Biochemist: The target is a Ferrovibrio protein annotated as hemerythrin, possibly just one domain: MNSMTMCRCATLETIDVRFLAQGIRNALILGNTVRLMPGQAFLFVSDRDPKPFFYQLKNGFPGIFRWDYLGQGPDIWQICITRIAT

The starting binder is a nanobody, numbered sequentially rather than by an antibody scheme: QVQLQESGGGLVQAGGSLRLSCAASGSISIYTFRGWYRQAPGKQRELLASIDNDGIIIYADSVKDRFTISRDNAKNTVYLQINSLKPEDTAVYYCNSIQLDFDGDLVNYWGQGTQVTVSS

In silico complex, binder last:
Amino acid sequence: MNSMTMCRCATLETIDVRFLAQGIRNALILGNTVRLMPGQAFLFVSDRDPKPFFYQLKNGFPGIFRWDYLGQGPDIWQICITRIAT
Amino acid sequence: QVQLQESGGGLVQAGGSLRLSCAASGSISIYTFRGWYRQAPGKQRELLASIDNDGIIIYADSVKDRFTISRDNAKNTVYLQINSLKPEDTAVYYCNSIQLDFDGDLVNYWGQGTQVTVSS
Repeated sequence: MNSMTMCRCATLETIDVRFLAQGIRNALILGNTVRLMPGQAFLFVSDRDPKPFFYQLKNGFPGIFRWDYLGQGPDIWQICITRIAT
Repeated sequence: QVQLQESGGGLVQAGGSLRLSCAASGSISIYTFRGWYRQAPGKQRELLASIDNDGIIIYADSVKDRFTISRDNAKNTVYLQINSLKPEDTAVYYCNSIQLDFDGDLVNYWGQGTQVTVSS
């Protein structure tokens, strides 16, 4: 896997949460994540590392989603969230 | 704090049907997702069907023509109708409730599971 093709994000919706209150941003991330059909993905853009929330998602949905960091801050965090095809 | 109670499992002959129920007690959240999973011995827990906060339903391909999820908001209960049962459907069936509280924290509540055993 090379960095250019790690995430199939070419036609993905981008969900930018940098200007949202934490509860609203987490609700938006969750809602977009659970609606993914197998093989679908979206790009999530944040002003902080969402790792604590992604850990919560991993515990809630074990084995169903994959997260790929495309940008790791410090100012802009870009994560591709994918529903694993099965 | 939310508590989940599954019911409706049991022993059934192949070709038969069961209706599983998952009643939830109490909920304070800005988003709720309800899902049905199963886990057979030696296998990972798999998501079978879900209904999200807006009522959008998704099924796993393996069960989409035989299983139906529904919900009764007045009873805070979700159901899974499981038809045309096969021996490979034998598993412990779990429900969950994933809730986002007003602080933005995600909490996942699981039921205890209900055994479904399908005999040939």

Where is the site?

Structural biologist: It is a largely helical surface, with the target's Leu30, Val34, Phe53 and Phe61 bordered by polar Asn26, Arg35 and Gln56. All structures and changes in binding here are computed, not measured.

Biochemist: Is the binder's CDR3 mutation Asp105 to Arg worth synthesizing for tighter binding?

Structural biologist: No, it is predicted to bind far worse. Asp105 only grazes the target's Gln56, yet with Arg no reliable complex emerges. Charge reversal may matter, but that faint contact doesn't explain it.

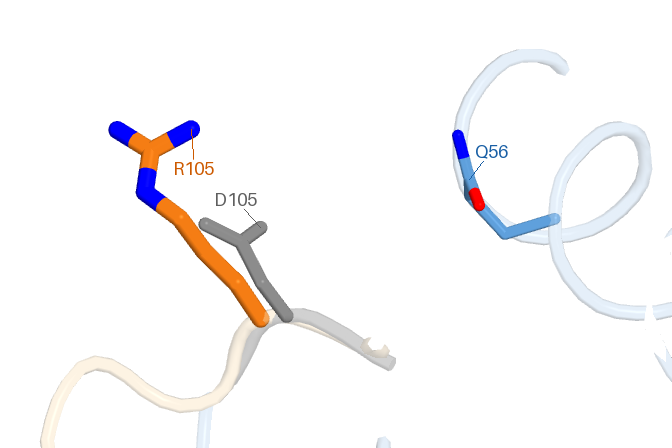
Asp105 to Arg near the target's Gln56, with the old side chain gray, the new one orange and target residues blue. Dashes in these pictures mark polar contacts in a single prediction; only those that persist from model to model count as bonds in the text.

Biochemist: Up, down or flat for Asn108 to Trp, in CDR3?

Structural biologist: Up, as predicted, making it the current lead. Asn hydrogen-bonds to the backbone of the target's Gly60; Trp instead lies against Asn59 and Gly60. Glycine leaves backbone exposed, which may suit a flat ring.

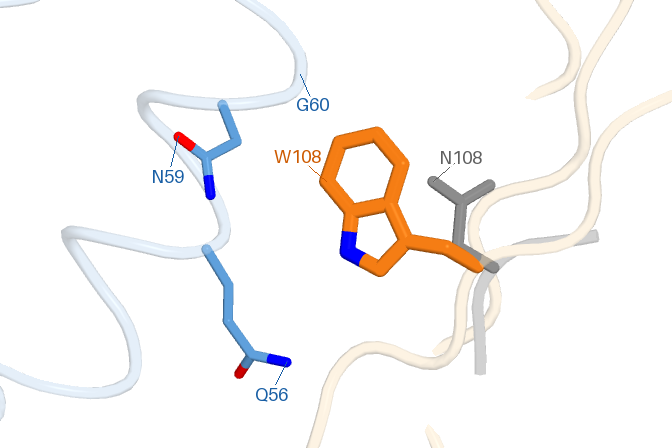
Asn108 to Trp by the target's Gln56, Asn59 and Gly60, with the old binder overlaid on the new pose.

Biochemist: Which way does affinity shift with Tyr31 to Phe in CDR1, Asp52 to Thr in CDR2 and Leu100 to Gln in CDR3?

Structural biologist: Sharply downward, by prediction. Tyr31 rests on the target's Leu30, Asp52 skims Val34 and Arg35, and Leu100 covers Asn26, Ala27 and Leu30. The variant has no dependable pose, perhaps because Gln brings polarity to a greasy patch, though no mutation is isolated.

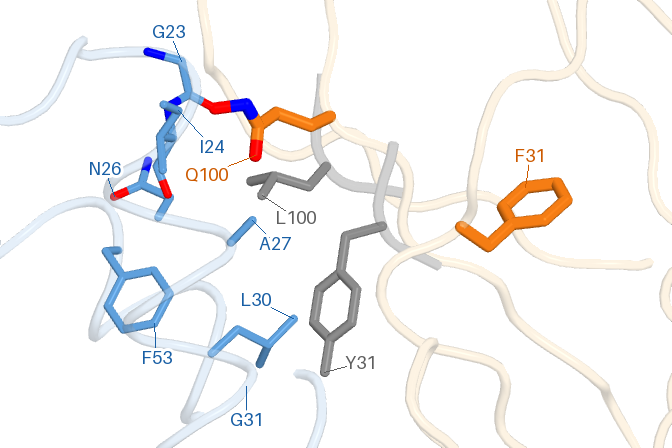
Leu100 to Gln and Tyr31 to Phe near the target's Asn26, Ala27 and Leu30.

Biochemist: Does Phe33 to Glu in CDR1, with Leu100 to Asn, improve on the current lead?

Structural biologist: No, predicted binding declines steeply, and placement becomes uncertain. Phe33 covers the target's Leu30, Val34 and Phe61, and Leu100 also meets Leu30. Both replacements would put water-loving groups against hydrophobic surface.

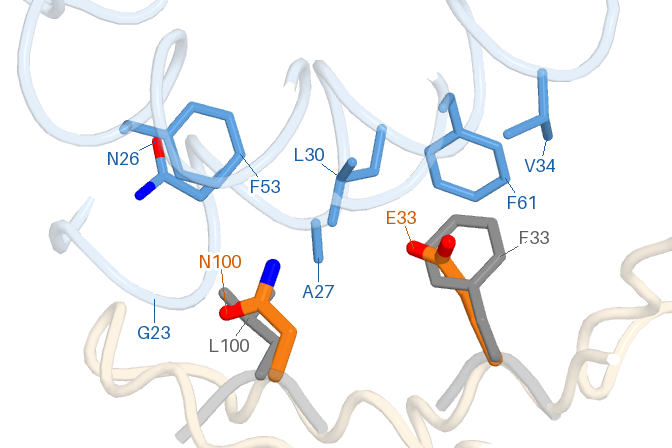
Phe33 to Glu and Leu100 to Asn, overlaid on the earlier pose near the target's Leu30, Val34 and Phe61.

Biochemist: Would Phe102 to Trp with Trp108 to Asn, both in CDR3, strengthen the grip?

Structural biologist: No, the modelled grip weakens. Phe102 brushes the target's Gly23, while Trp there finds no stable partner. Asn108 hydrogen-bonds to Gln56 and Gly60, but those bonds may not repay losing the ring.

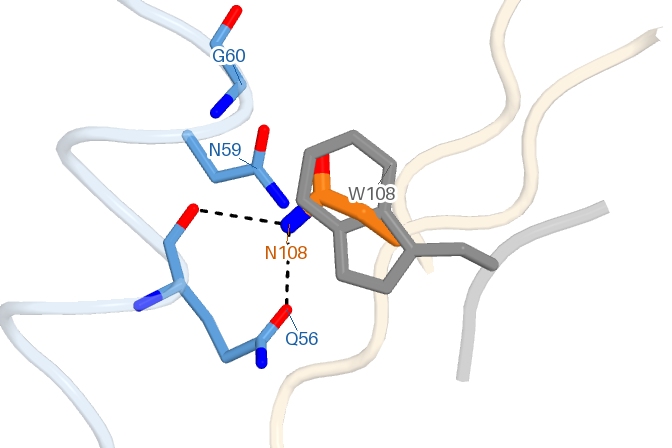
Trp108 to Asn beside the target's Gln56, Asn59 and Gly60.

Biochemist: Is Phe33 to Val, with Asp54 to Glu in CDR2, worth making?

Structural biologist: Yes, its predicted binding is stronger, and it becomes the current lead. Val33 keeps the target's Leu30 and Val34 but gives up Phe61, which the binder's Ile98 now reaches. Glu54 preserves the salt bridge to the target's Arg35. Both retain their chemistry while changing size; either could be responsible.

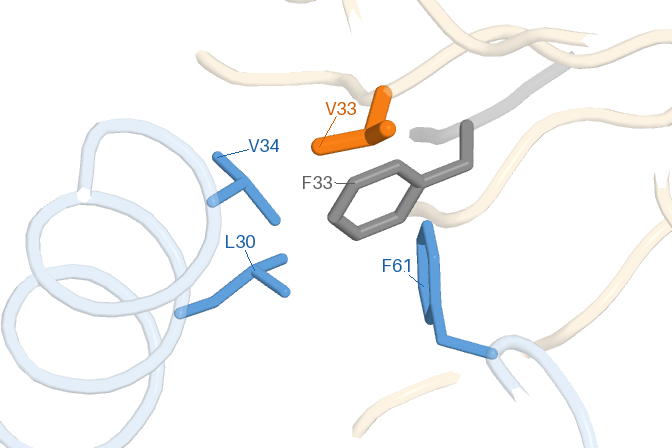
Phe33 to Val near the target's Leu30, Val34 and Phe61.

Biochemist: Up, down or flat for Ser50 to Lys, in CDR2?

Structural biologist: Far down, by prediction. Both residues touch the target's Phe61, but with Lys the framework's Tyr37 and Leu47 lose the target's Gly60 and Phe61, respectively. A long, charged chain may crowd this spot.

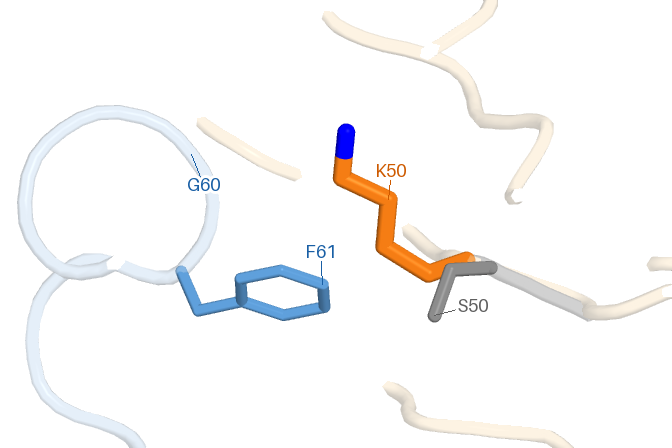
Ser50 to Lys by the target's Gly60 and Phe61.

Biochemist: Where does affinity go with Ser50 to Asp, plus Gly104 to Ser and Leu106 to Phe in CDR3?

Structural biologist: Far downward as modelled, with no convincing pose. In the current lead, Ser50 meets the target's Phe61, Gly104's backbone hydrogen-bonds to Asn26, and Leu106 sits on Phe53 and Gln56. Buried charge, loop strain or added bulk could each contribute.

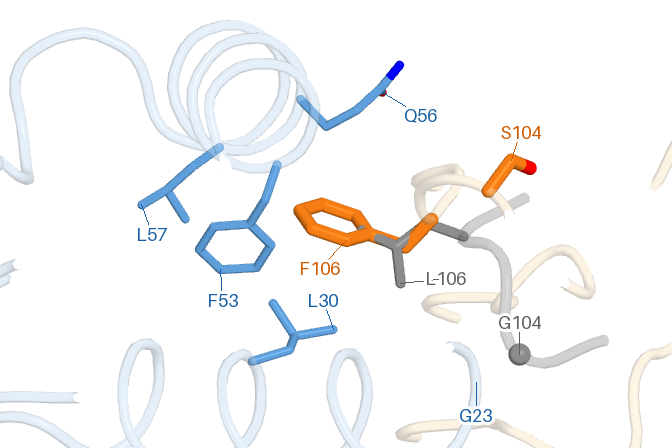
Leu106 to Phe and Gly104 to Ser near the target's Gly23, Phe53 and Gln56.

Biochemist: Is binding improved by Tyr31 to Ile, Glu54 to Asp and Trp108 to Asn?

Structural biologist: No, it is expected to decline greatly, and the pose is unresolved. Tyr31 contacts the target's Leu30 and Gly31, Glu54 pairs with Arg35, and Trp108 now spans Gln56, Gly60 and Phe61. All three shrink, plausibly sacrificing too much contact.

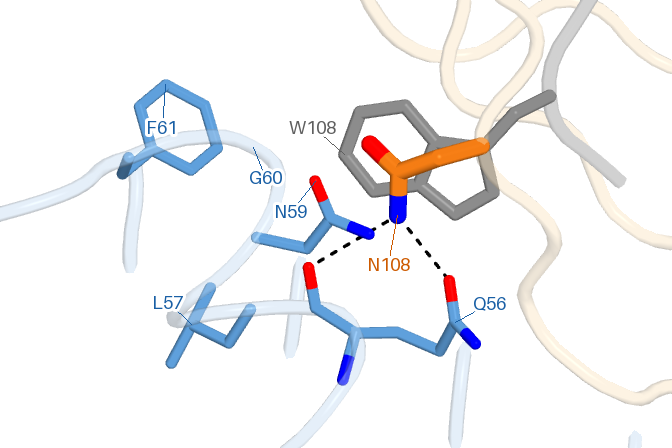
Trp108 to Asn near the target's Gln56, Gly60 and Phe61.

Biochemist: Would Asp52 to Tyr, Leu106 to Thr and Trp108 to Glu tighten the grip?

Structural biologist: No, the predicted grip is much weaker, without a trustworthy complex. Asp52 now forms a salt bridge with the target's Arg35, which Tyr cannot. Thr and Glu would also offer less hydrophobic cover to the target's Phe53 and Phe61.

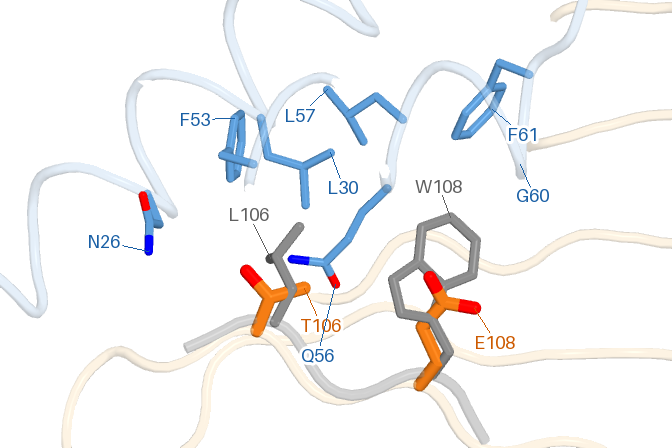
Trp108 to Glu and Leu106 to Thr, overlaid on the earlier pose by the target's Phe53, Gln56 and Phe61.

Biochemist: Should I synthesize Asp52 to Val with CDR3's Asp103 to Leu and Leu106 to Asn?

Structural biologist: No, it is expected to bind far worse, and cannot be placed reliably. Val cannot pair with the target's Arg35, and Asn seems ill-suited to its Phe53. Asp103 only skirts the target's Gln22 and Gly23, so its share is unclear.

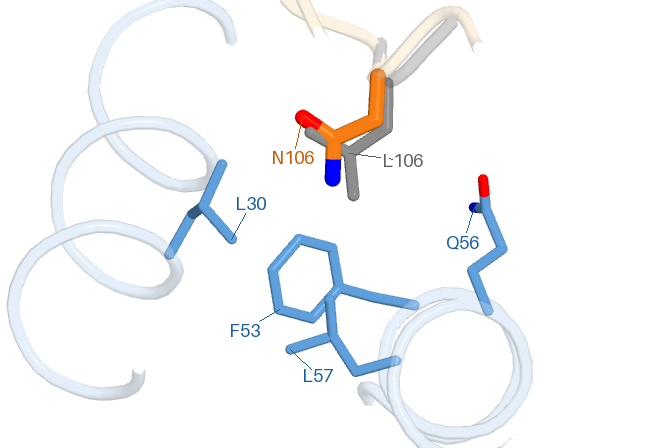
Leu106 to Asn, overlaid on the earlier pose by the target's Leu30, Phe53 and Gln56.

Biochemist: Up, down or flat for Trp108 to Pro?

Structural biologist: Steeply down in the prediction, with no settled pose. Pro lacks the broad ring covering the target's Gly60 and Phe61 and cannot donate Trp's hydrogen bond to Gln56. It may also distort the backbone.

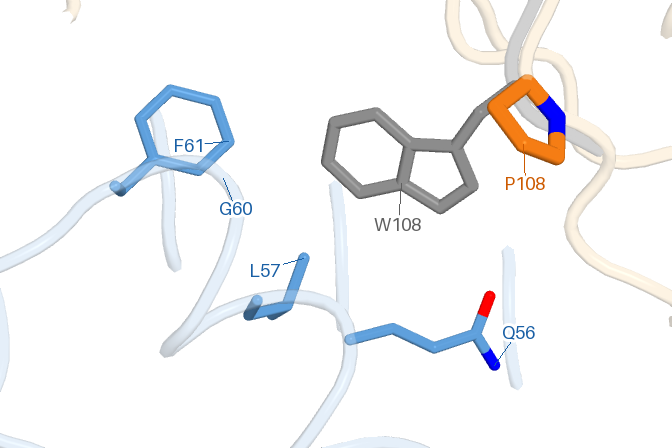
Trp108 to Pro, overlaid on the earlier pose by the target's Gln56, Gly60 and Phe61.

Biochemist: Which direction for Leu106 to Phe alone?

Structural biologist: Downward; predicted affinity drops. Phe keeps the target's Phe53 and trades Gln56 for Asn26 and Leu30. Meanwhile the binder's Leu100 loses Asn26 and its Trp108 loses the Gln56 hydrogen bond, suggesting the ring displaces its neighbors.

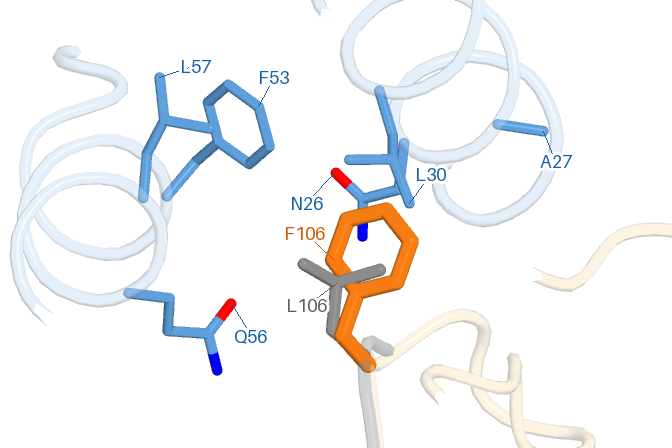
Leu106 to Phe among the target's Asn26, Leu30, Phe53 and Gln56.

Biochemist: Does Asp103 to Gly outdo the current lead?

Structural biologist: No, computed binding falls drastically, leaving no credible pose. Asp103's marginal contacts with the target's Gln22 and Gly23 don't explain that; it might support the loop's shape.

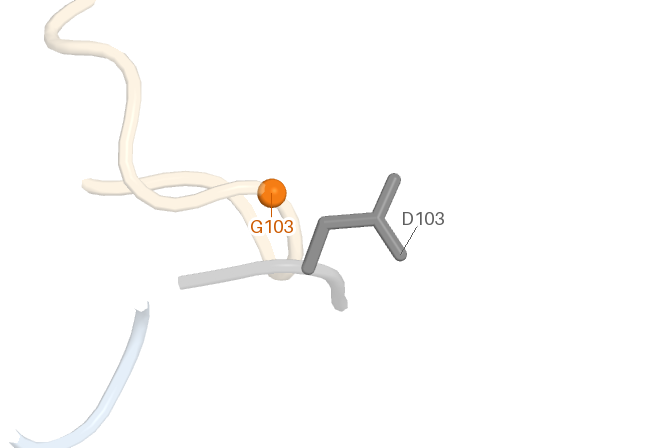
Asp103 to Gly, with no target residue close enough to draw.

Biochemist: Would Ile98 to Phe, in CDR3, strengthen the hold?

Structural biologist: Yes, it strengthens predicted binding and becomes the current lead. Ile touches the target's Phe61, whereas Phe reaches Leu30 and Gln56. The binder's Trp108 lets go of Gln56, but its Leu106 gains a backbone hydrogen bond there and contacts with the target's Asn26 and Leu30. The ring seems to fill spare room.

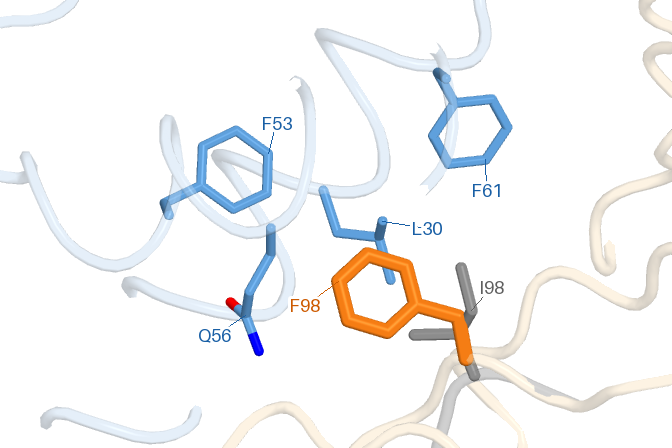
Ile98 to Phe among the target's Leu30, Phe53, Gln56 and Phe61.

Biochemist: Is Phe98 to Arg with Leu106 to Gln worth making?

Structural biologist: No, it is predicted to bind much worse, and its position is uncertain. Both original residues cover the target's Leu30, and Leu106 also covers Phe53. Burying charged and polar groups there is presumably costly.

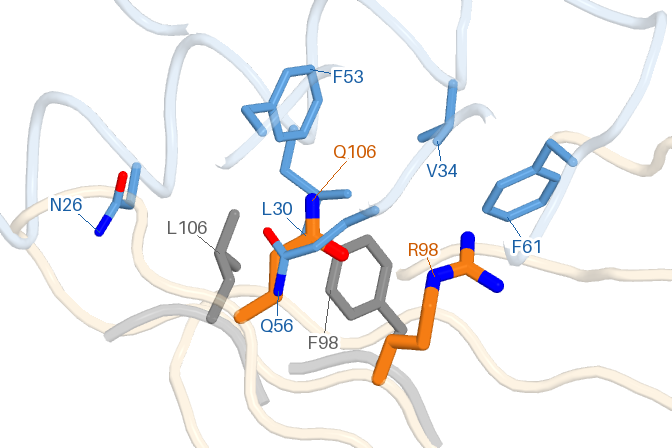
Leu106 to Gln and Phe98 to Arg, overlaid on the earlier pose by the target's Leu30, Phe53 and Gln56.

Biochemist: Up, down or flat for Ile30 to Lys, Tyr31 to Met and Thr32 to Asn, all in CDR1?

Structural biologist: Up, as modelled, so all three are kept. Tyr31 by now touches only the target's Ala27, while Met reaches Ala27, Leu30, Gly31 and Arg35. The binder's positions 30 and 32 make no lasting contact before or after. Flexible Met may follow the helix better, though its effect isn't isolated.

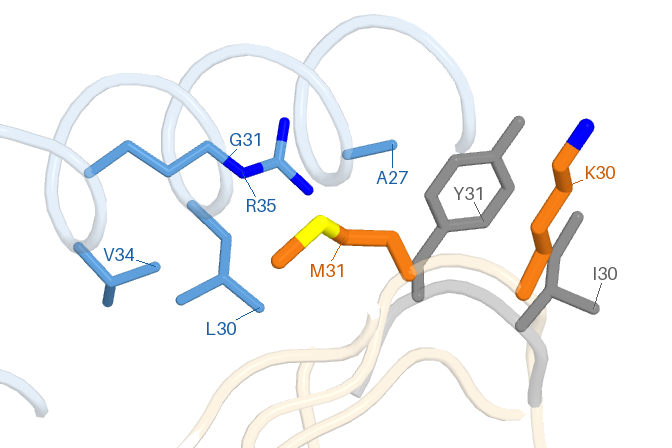
Tyr31 to Met and Ile30 to Lys near the target's Ala27, Leu30, Gly31 and Arg35.

Biochemist: Which design is best overall?

Structural biologist: That one, with a confidently modelled interface and far better predicted binding than the start. It gains Lys30, Met31, Asn32, Val33, Glu54, Phe98 and Trp108: QVQLQESGGGLVQAGGSLRLSCAASGSISKMNVRGWYRQAPGKQRELLASIDNEGIIIYADSVKDRFTISRDNAKNTVYLQINSLKPEDTAVYYCNSFQLDFDGDLVWYWGQGTQVTVSS

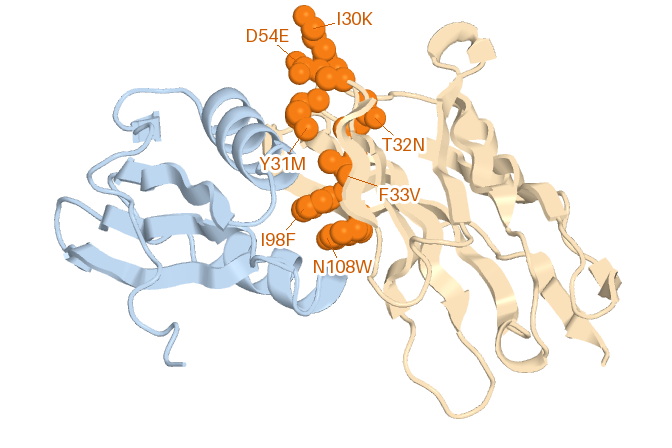
The final complex, target pale blue and binder pale orange, with changed side chains as orange spheres.

Biochemist: What does this target want from a binder?

Structural biologist: The predictions favor hydrophobic cover for the target's Leu30, Val34, Phe53 and Phe61, supplied by the binder's Met31, Val33, Phe98 and Leu106, with Leu100 alongside. Size matters: Phe suits position 98, but Leu beats it at 106. They also favor Trp108 over the target's Gly60, a small Ser50 against its Phe61, and acidic Asp52 and Glu54 at its Arg35. Backbone hydrogen bonds from the binder's Gly104 and Leu106 reach the target's Asn26 and Gln56.

They disfavor Lys50, Pro108, Arg105 and Gly103, although the original aspartates at those last two positions make little contact. Polar replacements at binder positions 33, 98, 100 and 106 also look best avoided, though that evidence comes only from combined mutations.